# Mutational analysis of a nanobody designed against Rcp1

The target was the response regulator Rcp1 from *Siphonobacter*, or possibly a single domain of it. The binding site lay across several helices and adjoining loops, and presented a mixture of nonpolar, polar and charged side chains.

Target sequence: MHTFPLVLIVDDDEDDQEFLKIVAEQSAFPGQLLFAQDGRQALELLASQQPDLVISDVNMPRMNGLELLAHLKTSTQWQQIPFILLTTNGSQEASERAYAQGVTQFLSKPSSQTELAQLWKQLTHAYC

Starting nanobody (VHH) sequence: QVQLVESGGGVVQPGRSLRLSCAASGSSFRLLAMGWYRQAPGKQRELVASILSEIDLTNYADSVKGRFTISRDNSKNTMYLQMNSLKPEDTAVYYCYAIYADEDDPDFPGFDEYWGQGTQVTVSS

Modelled complex:
């Protein structure tokens, strides 16, 4: 029986989720991926699962990535989980706010599969 | 803009109960979470209990599980902490805490944190 890293991906775009599955397979990632389409669904998964890393978009319906971060900060079980936000609008002001609110990393969302693969390797190396 | 007012603290004997209240006012934004922190003399502030607004999920520190219950009355915009079987180790200033969505700029969403003034709970024989 093996313990594998568990990564929660919060992204409302099913195409992005499929690309990440391909990237994880190509990198021979030994762990498992969980997928949620918004912050509310992510919280429901967190209630029954213990991921080692959360990677979330900022903009999503119902509950956005910063609202999801706020919930994790107020839970004794979840406040230690590395939380990565991916943004399409990475101004200095937005970055400073995100770090002040406790994000682990606030990064530009990749615009290609090559960039996604590089980001995936970076994040799983650092936090898994 | 948001104000949190705690009440219900006091001095009690071990094994007794207290109920803390926290009334919230002054916000038009969506509540994300509320909770109670406490700070004993010489210690850092710690999260005791919280309730997540969107999915009504409660969380407790291990030291209070089974003895404390957090609840919320949305009609009164008030959160409660029922503290049963109190121990001297529960002696602390208890702070109400709330997080609201900050939706002023949809391109830069965030949240705002608010703290109450604190209410003293003392458990002594």
């Amino acid at each position: 029986m093996h313990t594998f890293p568990l990564v929660l991906i919060v992204d409302d775009d099913e195409d992005d989720q499929e690309f990440l599955k391909i990237v994880a397979e190509q990198s021979a990632f030994p762990g498992q991926l969980l997928f949620a389409q918004d912050g509310r669904q992510a919280l429901e998964l967190l209630a029954s699962q213990q991921p080692d890393l959360v990677i979330s978009d900022v903009n999503m319906p119902r509950m956005n990535g910063l609202e999801l971060l706020a919930h994790l900060k107020t839970s004794t079980q979840w406040q230690q989980i590395p939380f990565i936000l991916l943004t399409t609008n990475g101004s200095q002001e937005a970055s400073e706010r995100a770090y002040a609110q406790g994000v682990t990393q606030f990064l530009s969302k990749p615009s290609s599969q090559t960039e996604l693969a590089q980001l995936w390797k970076q994040l799983t190396h650092a936090y898994c | 803009q948001v104000q949190l007012v705690e009440s219900g603290g006091g001095v009690v004997q071990p094994g007794r109960s207290l109920r803390l209240s926290c009334a919230a006012s002054g916000s038009s934004f969506r509540l994300l979470a509320m909770g109670w922190y406490r700070q004993a003399p010489g210690k850092q502030r710690e999260l005791v209990a919280s309730i997540l607004s969107e999915i009504d999920l409660t969380n407790y520190a291990d030291s209070v599980k089974g003895r404390f219950t957090i609840s919320r009355d949305n009609s009164k915009n008030t959160m409660y902490l029922q503290m049963n079987s109190l121990k001297p180790e529960d002696t602390a200033v208890y702070y109400c805490y709330a997080i609201y969505a900050d939706e002023d700029d949809p391109d830069f969403p965030g949240f705002d944190e608010y703290w109450g003034q604190g209410t003293q709970v003392t458990v002594s024989s």

Residues are numbered sequentially along each chain, without an antibody numbering scheme. All structures and outcomes were computed rather than measured, with each change in binding reflecting how a structure prediction model rated the variant's interface. Every trial introduced mutations into the best nanobody so far, called the parent, and was judged against it.

## 1. L32H, A33H and F111Y

In CDR1, Leu32 lay against target Glu67 and His71, with a backbone hydrogen bond to the latter, and Ala33 touched target Thr74. In CDR3, Phe111 contacted target Leu69, Ala70 and Gln101. Computed binding went down sharply, and the parent was kept. The variant could not be placed reliably on the target. All three mutations added polar groups at packed positions, but their effects could not be separated.

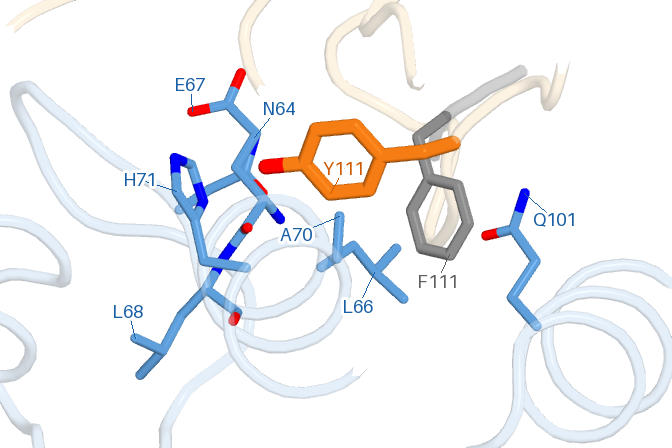
F111Y laid onto the parent's pose near target Leu66, Ala70 and Gln101, with the old side chain gray, the new one orange and target residues blue. Each close-up shows one of several predicted models, with close polar atoms joined by dashes; a bond that most other predictions lack is treated as absent in the text.

## 2. N59R, G110W and D112T

The binder's Asn59, in CDR2, hydrogen-bonded to target Ser75. In CDR3, Gly110 grazed target Leu66, Arg97 and Gln101, and Asp112 grazed that same arginine. The mutations were predicted to weaken binding greatly and were discarded. No dependable pose emerged. Losing the hydrogen bond or crowding the loop with tryptophan could each have contributed.

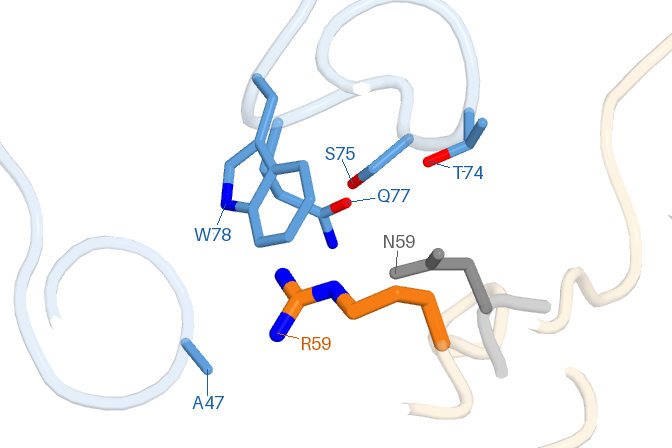
The binder's N59R mutation beside target Thr74, Ser75 and Trp78.

## 3. S50E

Ser50 in CDR2 rested against target Thr74 and hydrogen-bonded to its backbone. With glutamate in its place, predicted binding was far weaker, so serine stayed. The new contacts were uncertain, but the loss belonged to this position alone. Glutamate was probably too long for the space, and it would bury a charge while being unable to donate a hydrogen bond as a hydroxyl can.

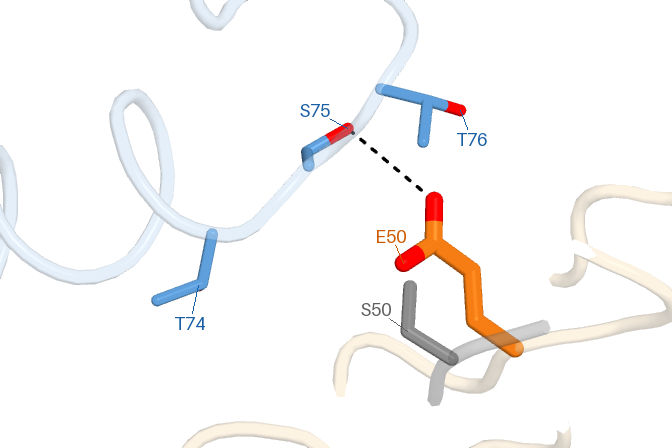
S50E with target Thr74, Ser75 and Thr76.

## 4. F111D

Phe111 sat against target Leu69, Ala70 and Gln101 and made a backbone hydrogen bond to the glutamine. The modelled interface deteriorated severely, and the mutation was dropped. The variant had no well-defined position on the target. A short, charged aspartate presumably could neither cover this largely nonpolar patch nor repay the cost of shedding its water.

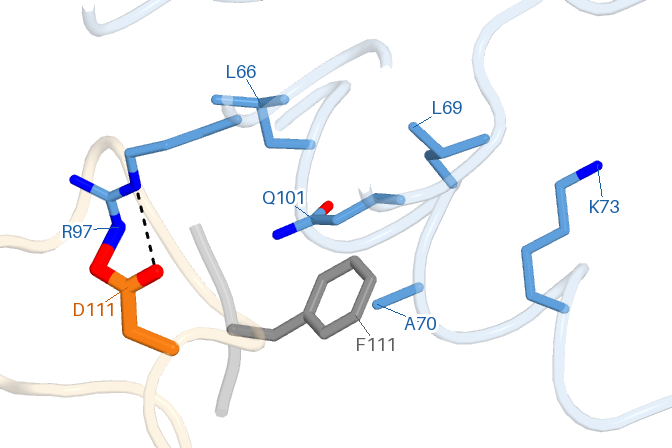
F111D among target Leu66, Leu69, Ala70 and Gln101.

## 5. L52G, A101H and P109F

Leu52 in CDR2 contacted target His71 and Trp78. In CDR3, Ala101 lightly touched target Glu67, and Pro109 lay against target Asn64 and Leu66. The variant was predicted to bind much more weakly and was not retained.

The nanobody adopted a different pose. Gly52 only brushed target Glu44 and Ser48, and His101 brushed target Arg40, while Phe109 met target Arg62, Met63 and His71, with a backbone hydrogen bond to the histidine. Removing leucine from two aromatic rings may have unseated the original arrangement, although either CDR3 mutation could also have done so.

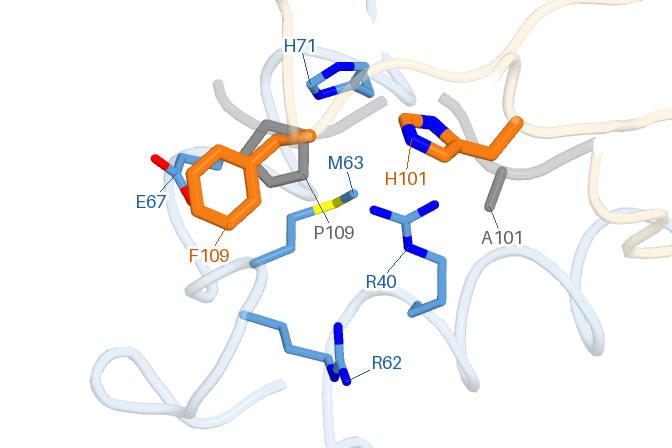
P109F and A101H near target Arg40, Arg62, Met63 and His71, with the parent laid onto the variant's pose.

## 6. F108V and P109Y

Phe108 in CDR3 covered target Ser91 and Ala94 and formed a backbone hydrogen bond to target Arg97. Its neighbor Pro109 touched target Asn64 and Leu66. Computed binding went down, leaving the parent in place.

Val108 now leaned on target Arg97, and Tyr109 reached target Val58 and Leu66 and hydrogen-bonded to the target's Asn59. Elsewhere, binder Ser50 lost its packing against target Thr74. The new contacts apparently did not compensate for those given up.

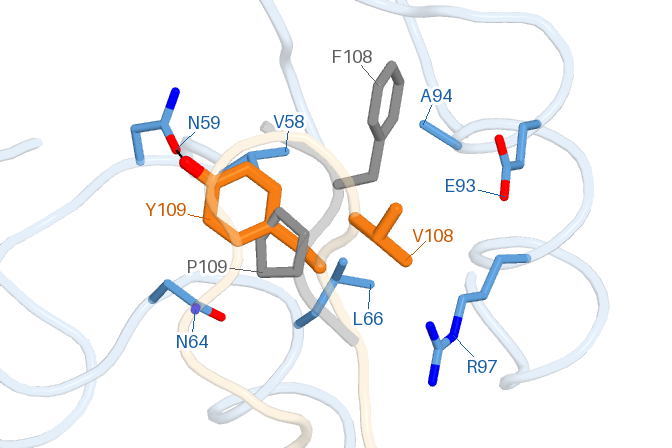
P109Y and F108V with target Val58, Asn59, Leu66, Ala94 and Arg97.

## 7. L32N and Y97Q

Leu32 contacted target Glu67 and His71, while Tyr97, at the base of CDR3, bore against target Thr74. Together the mutations were predicted to weaken binding substantially, and neither was kept. The complex was too uncertain for contacts to be assigned. Both mutations replaced a good packing surface with a polar amide, which may have loosened the fit against this target helix.

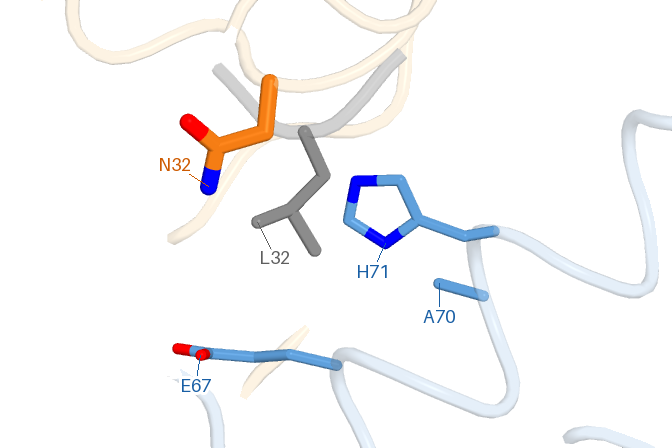
L32N laid onto the parent's pose, beside target Glu67, Ala70 and His71.

## 8. L32S

Here Leu32, which lay across target Glu67 and His71, was changed alone. Predicted binding was much weaker, and leucine was retained. No trustworthy pose was obtained. Serine probably offered too little nonpolar surface to cover the histidine ring and the glutamate's methylene groups. A preference for leucine's hydrophobic bulk would also fit the earlier combinations containing histidine or asparagine here.

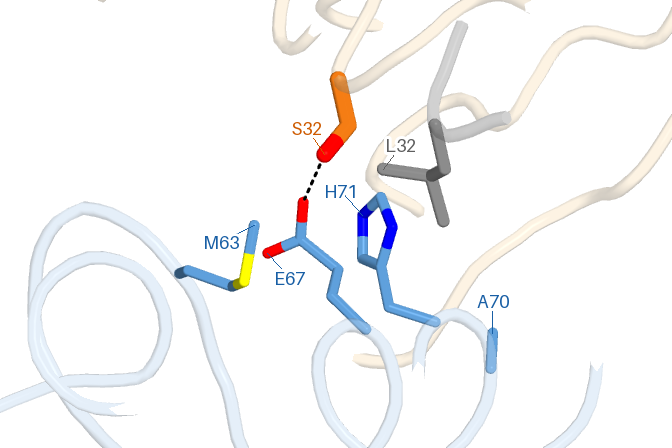
L32S near target Met63, Glu67, Ala70 and His71.

## 9. A33I and P109I

Ala33 pressed against target Thr74, and Pro109 against target Asn64 and Leu66. With isoleucine at both positions, the modelled interface deteriorated markedly, and the variant was set aside. Its binding mode was unresolved. Position 33 may have had little spare room, as the trial containing A33H also suggested, but removing proline's constraint on CDR3 was another possible cause.

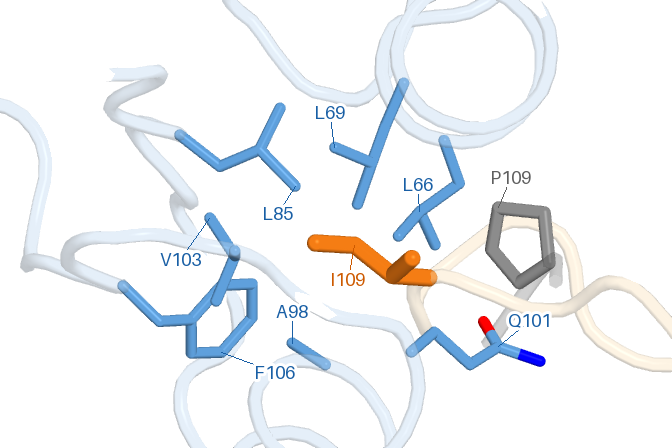
P109I laid onto the parent's pose, with target Leu66, Leu69, Ala98 and Gln101.

## 10. F108Q and F111T

Of these two CDR3 rings, Phe108 touched target Ser91 and Ala94, and Phe111 touched target Leu69, Ala70 and Gln101. Computed binding went down steeply, so both were kept. The model found no convincing placement for the variant. Loss of nonpolar coverage was a likely reason, in keeping with F111D, though the share due to F108Q was unknown.

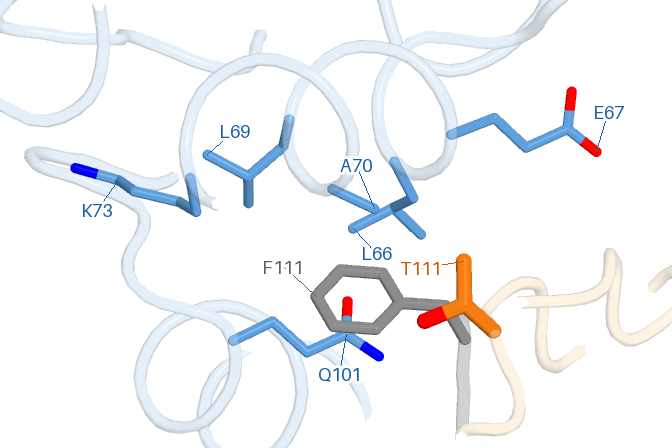
F111T facing target Leu66, Leu69, Ala70 and Gln101.

## 11. L57P and I99Y

Leu57 in CDR2 rested on target Trp78, and Ile99 in CDR3 on target Ala70 and Thr74. This variant was predicted to bind far more weakly and was discarded. Its contacts could not be established. Proline may have distorted the CDR2 backbone, or tyrosine may have been too large to fit against the target helix.

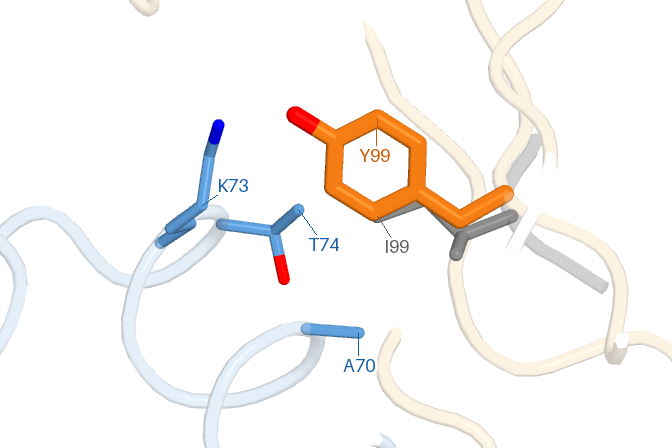
I99Y with target Ala70, Lys73 and Thr74.

## 12. F29L and M34L

Neither Phe29 nor Met34, both in CDR1, made consistent contact with the target. The modelled interface improved, and the variant became the parent.

Leu29 still had no stable contact, and Leu34 only skimmed target Thr74. Elsewhere, binder Leu52 gained packing against that threonine, while Pro109 lost its contact with target Asn64. Direct contacts of the mutated residues did not explain the gain. Repacking within the nanobody may have adjusted how its loops met the target.

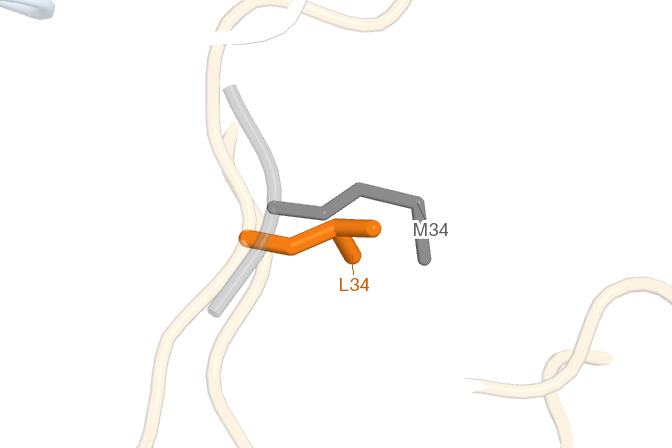
M34L, with no target residue close enough to be drawn.

## 13. S53V, E103D and D107E

Ser53 in CDR2 had no persistent target contact. In CDR3, Glu103 sat near the like-charged target Glu67, and Asp107 made a backbone hydrogen bond to target Asn89. Predicted binding was stronger, and all three mutations were carried forward.

Val53 gained no lasting contact, Asp103 remained near target Glu67, and Glu107 only grazed target Asn89. Binder Pro109 also lost its packing against target Leu66. These contacts left the improvement unexplained. The shorter aspartate might have eased repulsion, but no variant isolated it.

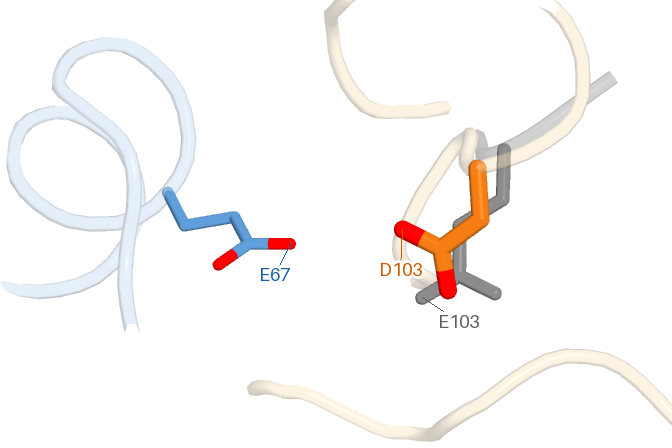
E103D beside target Glu67.

## 14. D102V and G110F

Asp102 in CDR3 formed a salt bridge with target Arg97, while Gly110 made only glancing contact with target Leu66, Arg97 and Gln101. The pair was predicted to weaken binding and was not adopted.

Val102 had no regular target partner, whereas Phe110 settled against target Leu66, Ala94, Arg97 and Gln101. The added packing may have been worth less than the salt bridge, or the loop may have needed glycine's conformational freedom.

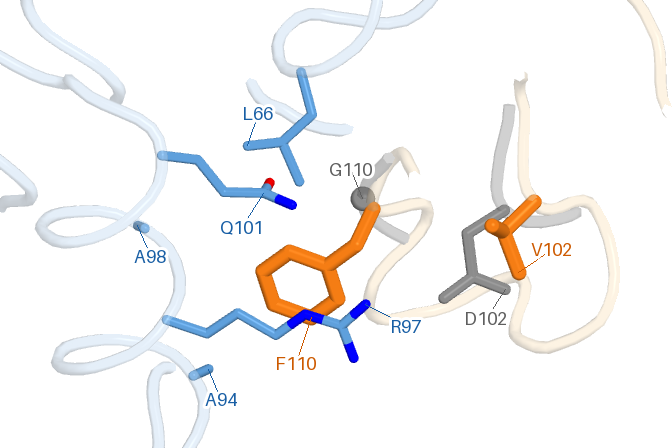
G110F and D102V with target Leu66, Ala94, Arg97 and Gln101.

## 15. I99A

In the current parent, Ile99 lay against target Ala70. When it was shortened to alanine, computed binding went up, and this variant became the parent. Ala99 made no sustained target contact, so no new interaction of its own accounted for the gain. Removing bulk may have let neighboring residues sit more comfortably, an interpretation consistent with the loss in the trial containing I99Y.

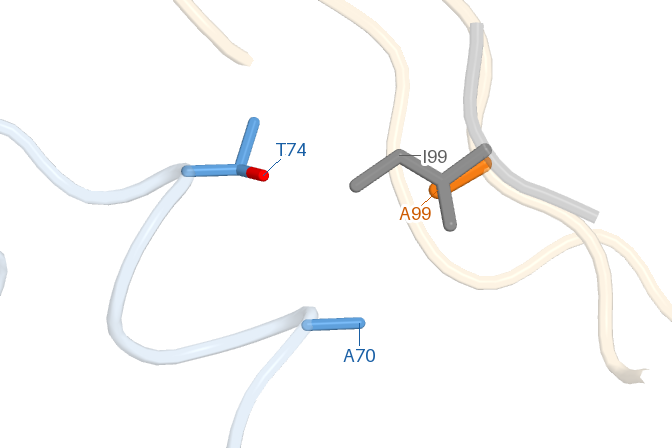
I99A opposite target Ala70 and Thr74.

## 16. G110T and F111S

Gly110 still skimmed target Leu66, Arg97 and Gln101. Phe111 by now contacted target Leu66, Leu69, Ala70, Lys73 and Gln101, and kept its backbone hydrogen bond to the glutamine. The modelled interface deteriorated greatly, and the parent was retained. The variant had no reliable pose. Removal of the ring was the likeliest cause, given F111D, although replacing glycine could have added to it.

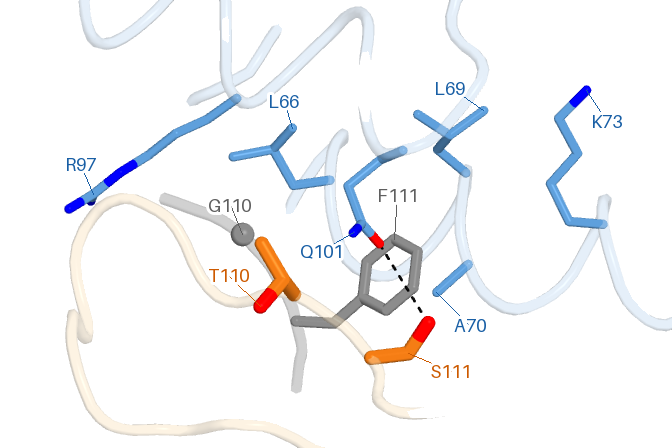
F111S and G110T among target Leu66, Leu69, Ala70, Lys73, Arg97 and Gln101.

## The resulting design and the target's preferences

The best design came from trial 15 and carried F29L, M34L, S53V, I99A, E103D and D107E. It was predicted to bind far more tightly than the starting nanobody, and its interface was modelled with confidence.

Final sequence: QVQLVESGGGVVQPGRSLRLSCAASGSSLRLLALGWYRQAPGKQRELVASILVEIDLTNYADSVKGRFTISRDNSKNTMYLQMNSLKPEDTAVYYCYAAYADDDDPEFPGFDEYWGQGTQVTVSS

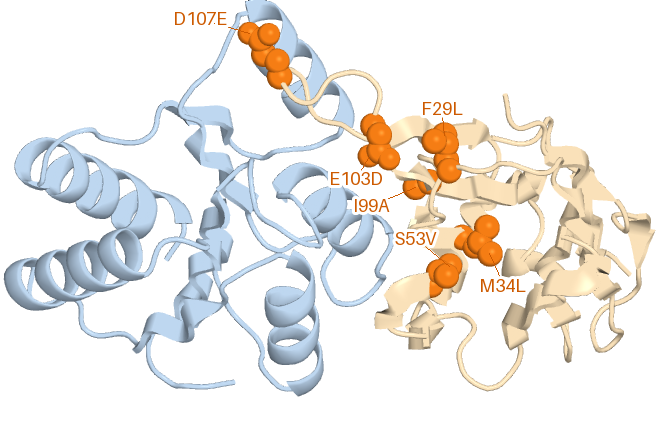
The whole final complex, with the target pale blue, the binder pale orange and side chains that differ from the start as orange spheres.

The predictions favored large nonpolar side chains at two binder positions: Leu32 against target Glu67 and His71, and Phe111 on the patch around target Leu69 and Ala70. They also favored the small hydrogen-bonding Ser50 at target Thr74, and alanine over isoleucine at binder position 99. Single mutations supported each of these preferences.

Other features rested on modelled contacts or combined mutations. Binder Ala33, Leu47, Leu52 and Tyr97 surrounded target Thr74, the aliphatic Leu52, Ile55 and Leu57 covered target Trp78, and Phe108 lay on target Glu93 and Ala94. The binder's Asn59 hydrogen-bonded to target Ser75. Salt bridges joined binder Arg30 to target Glu67, Asp102 and Asp112 to target Arg97, and Glu113 to target Lys73.

The predictions disfavored small polar replacements for binder Leu32 or Phe111, a long acidic side chain at position 50 and, less certainly, added bulk at positions 33 and 110 or the loss of Pro109. They favored keeping the main contacts intact while making modest changes beside and behind them.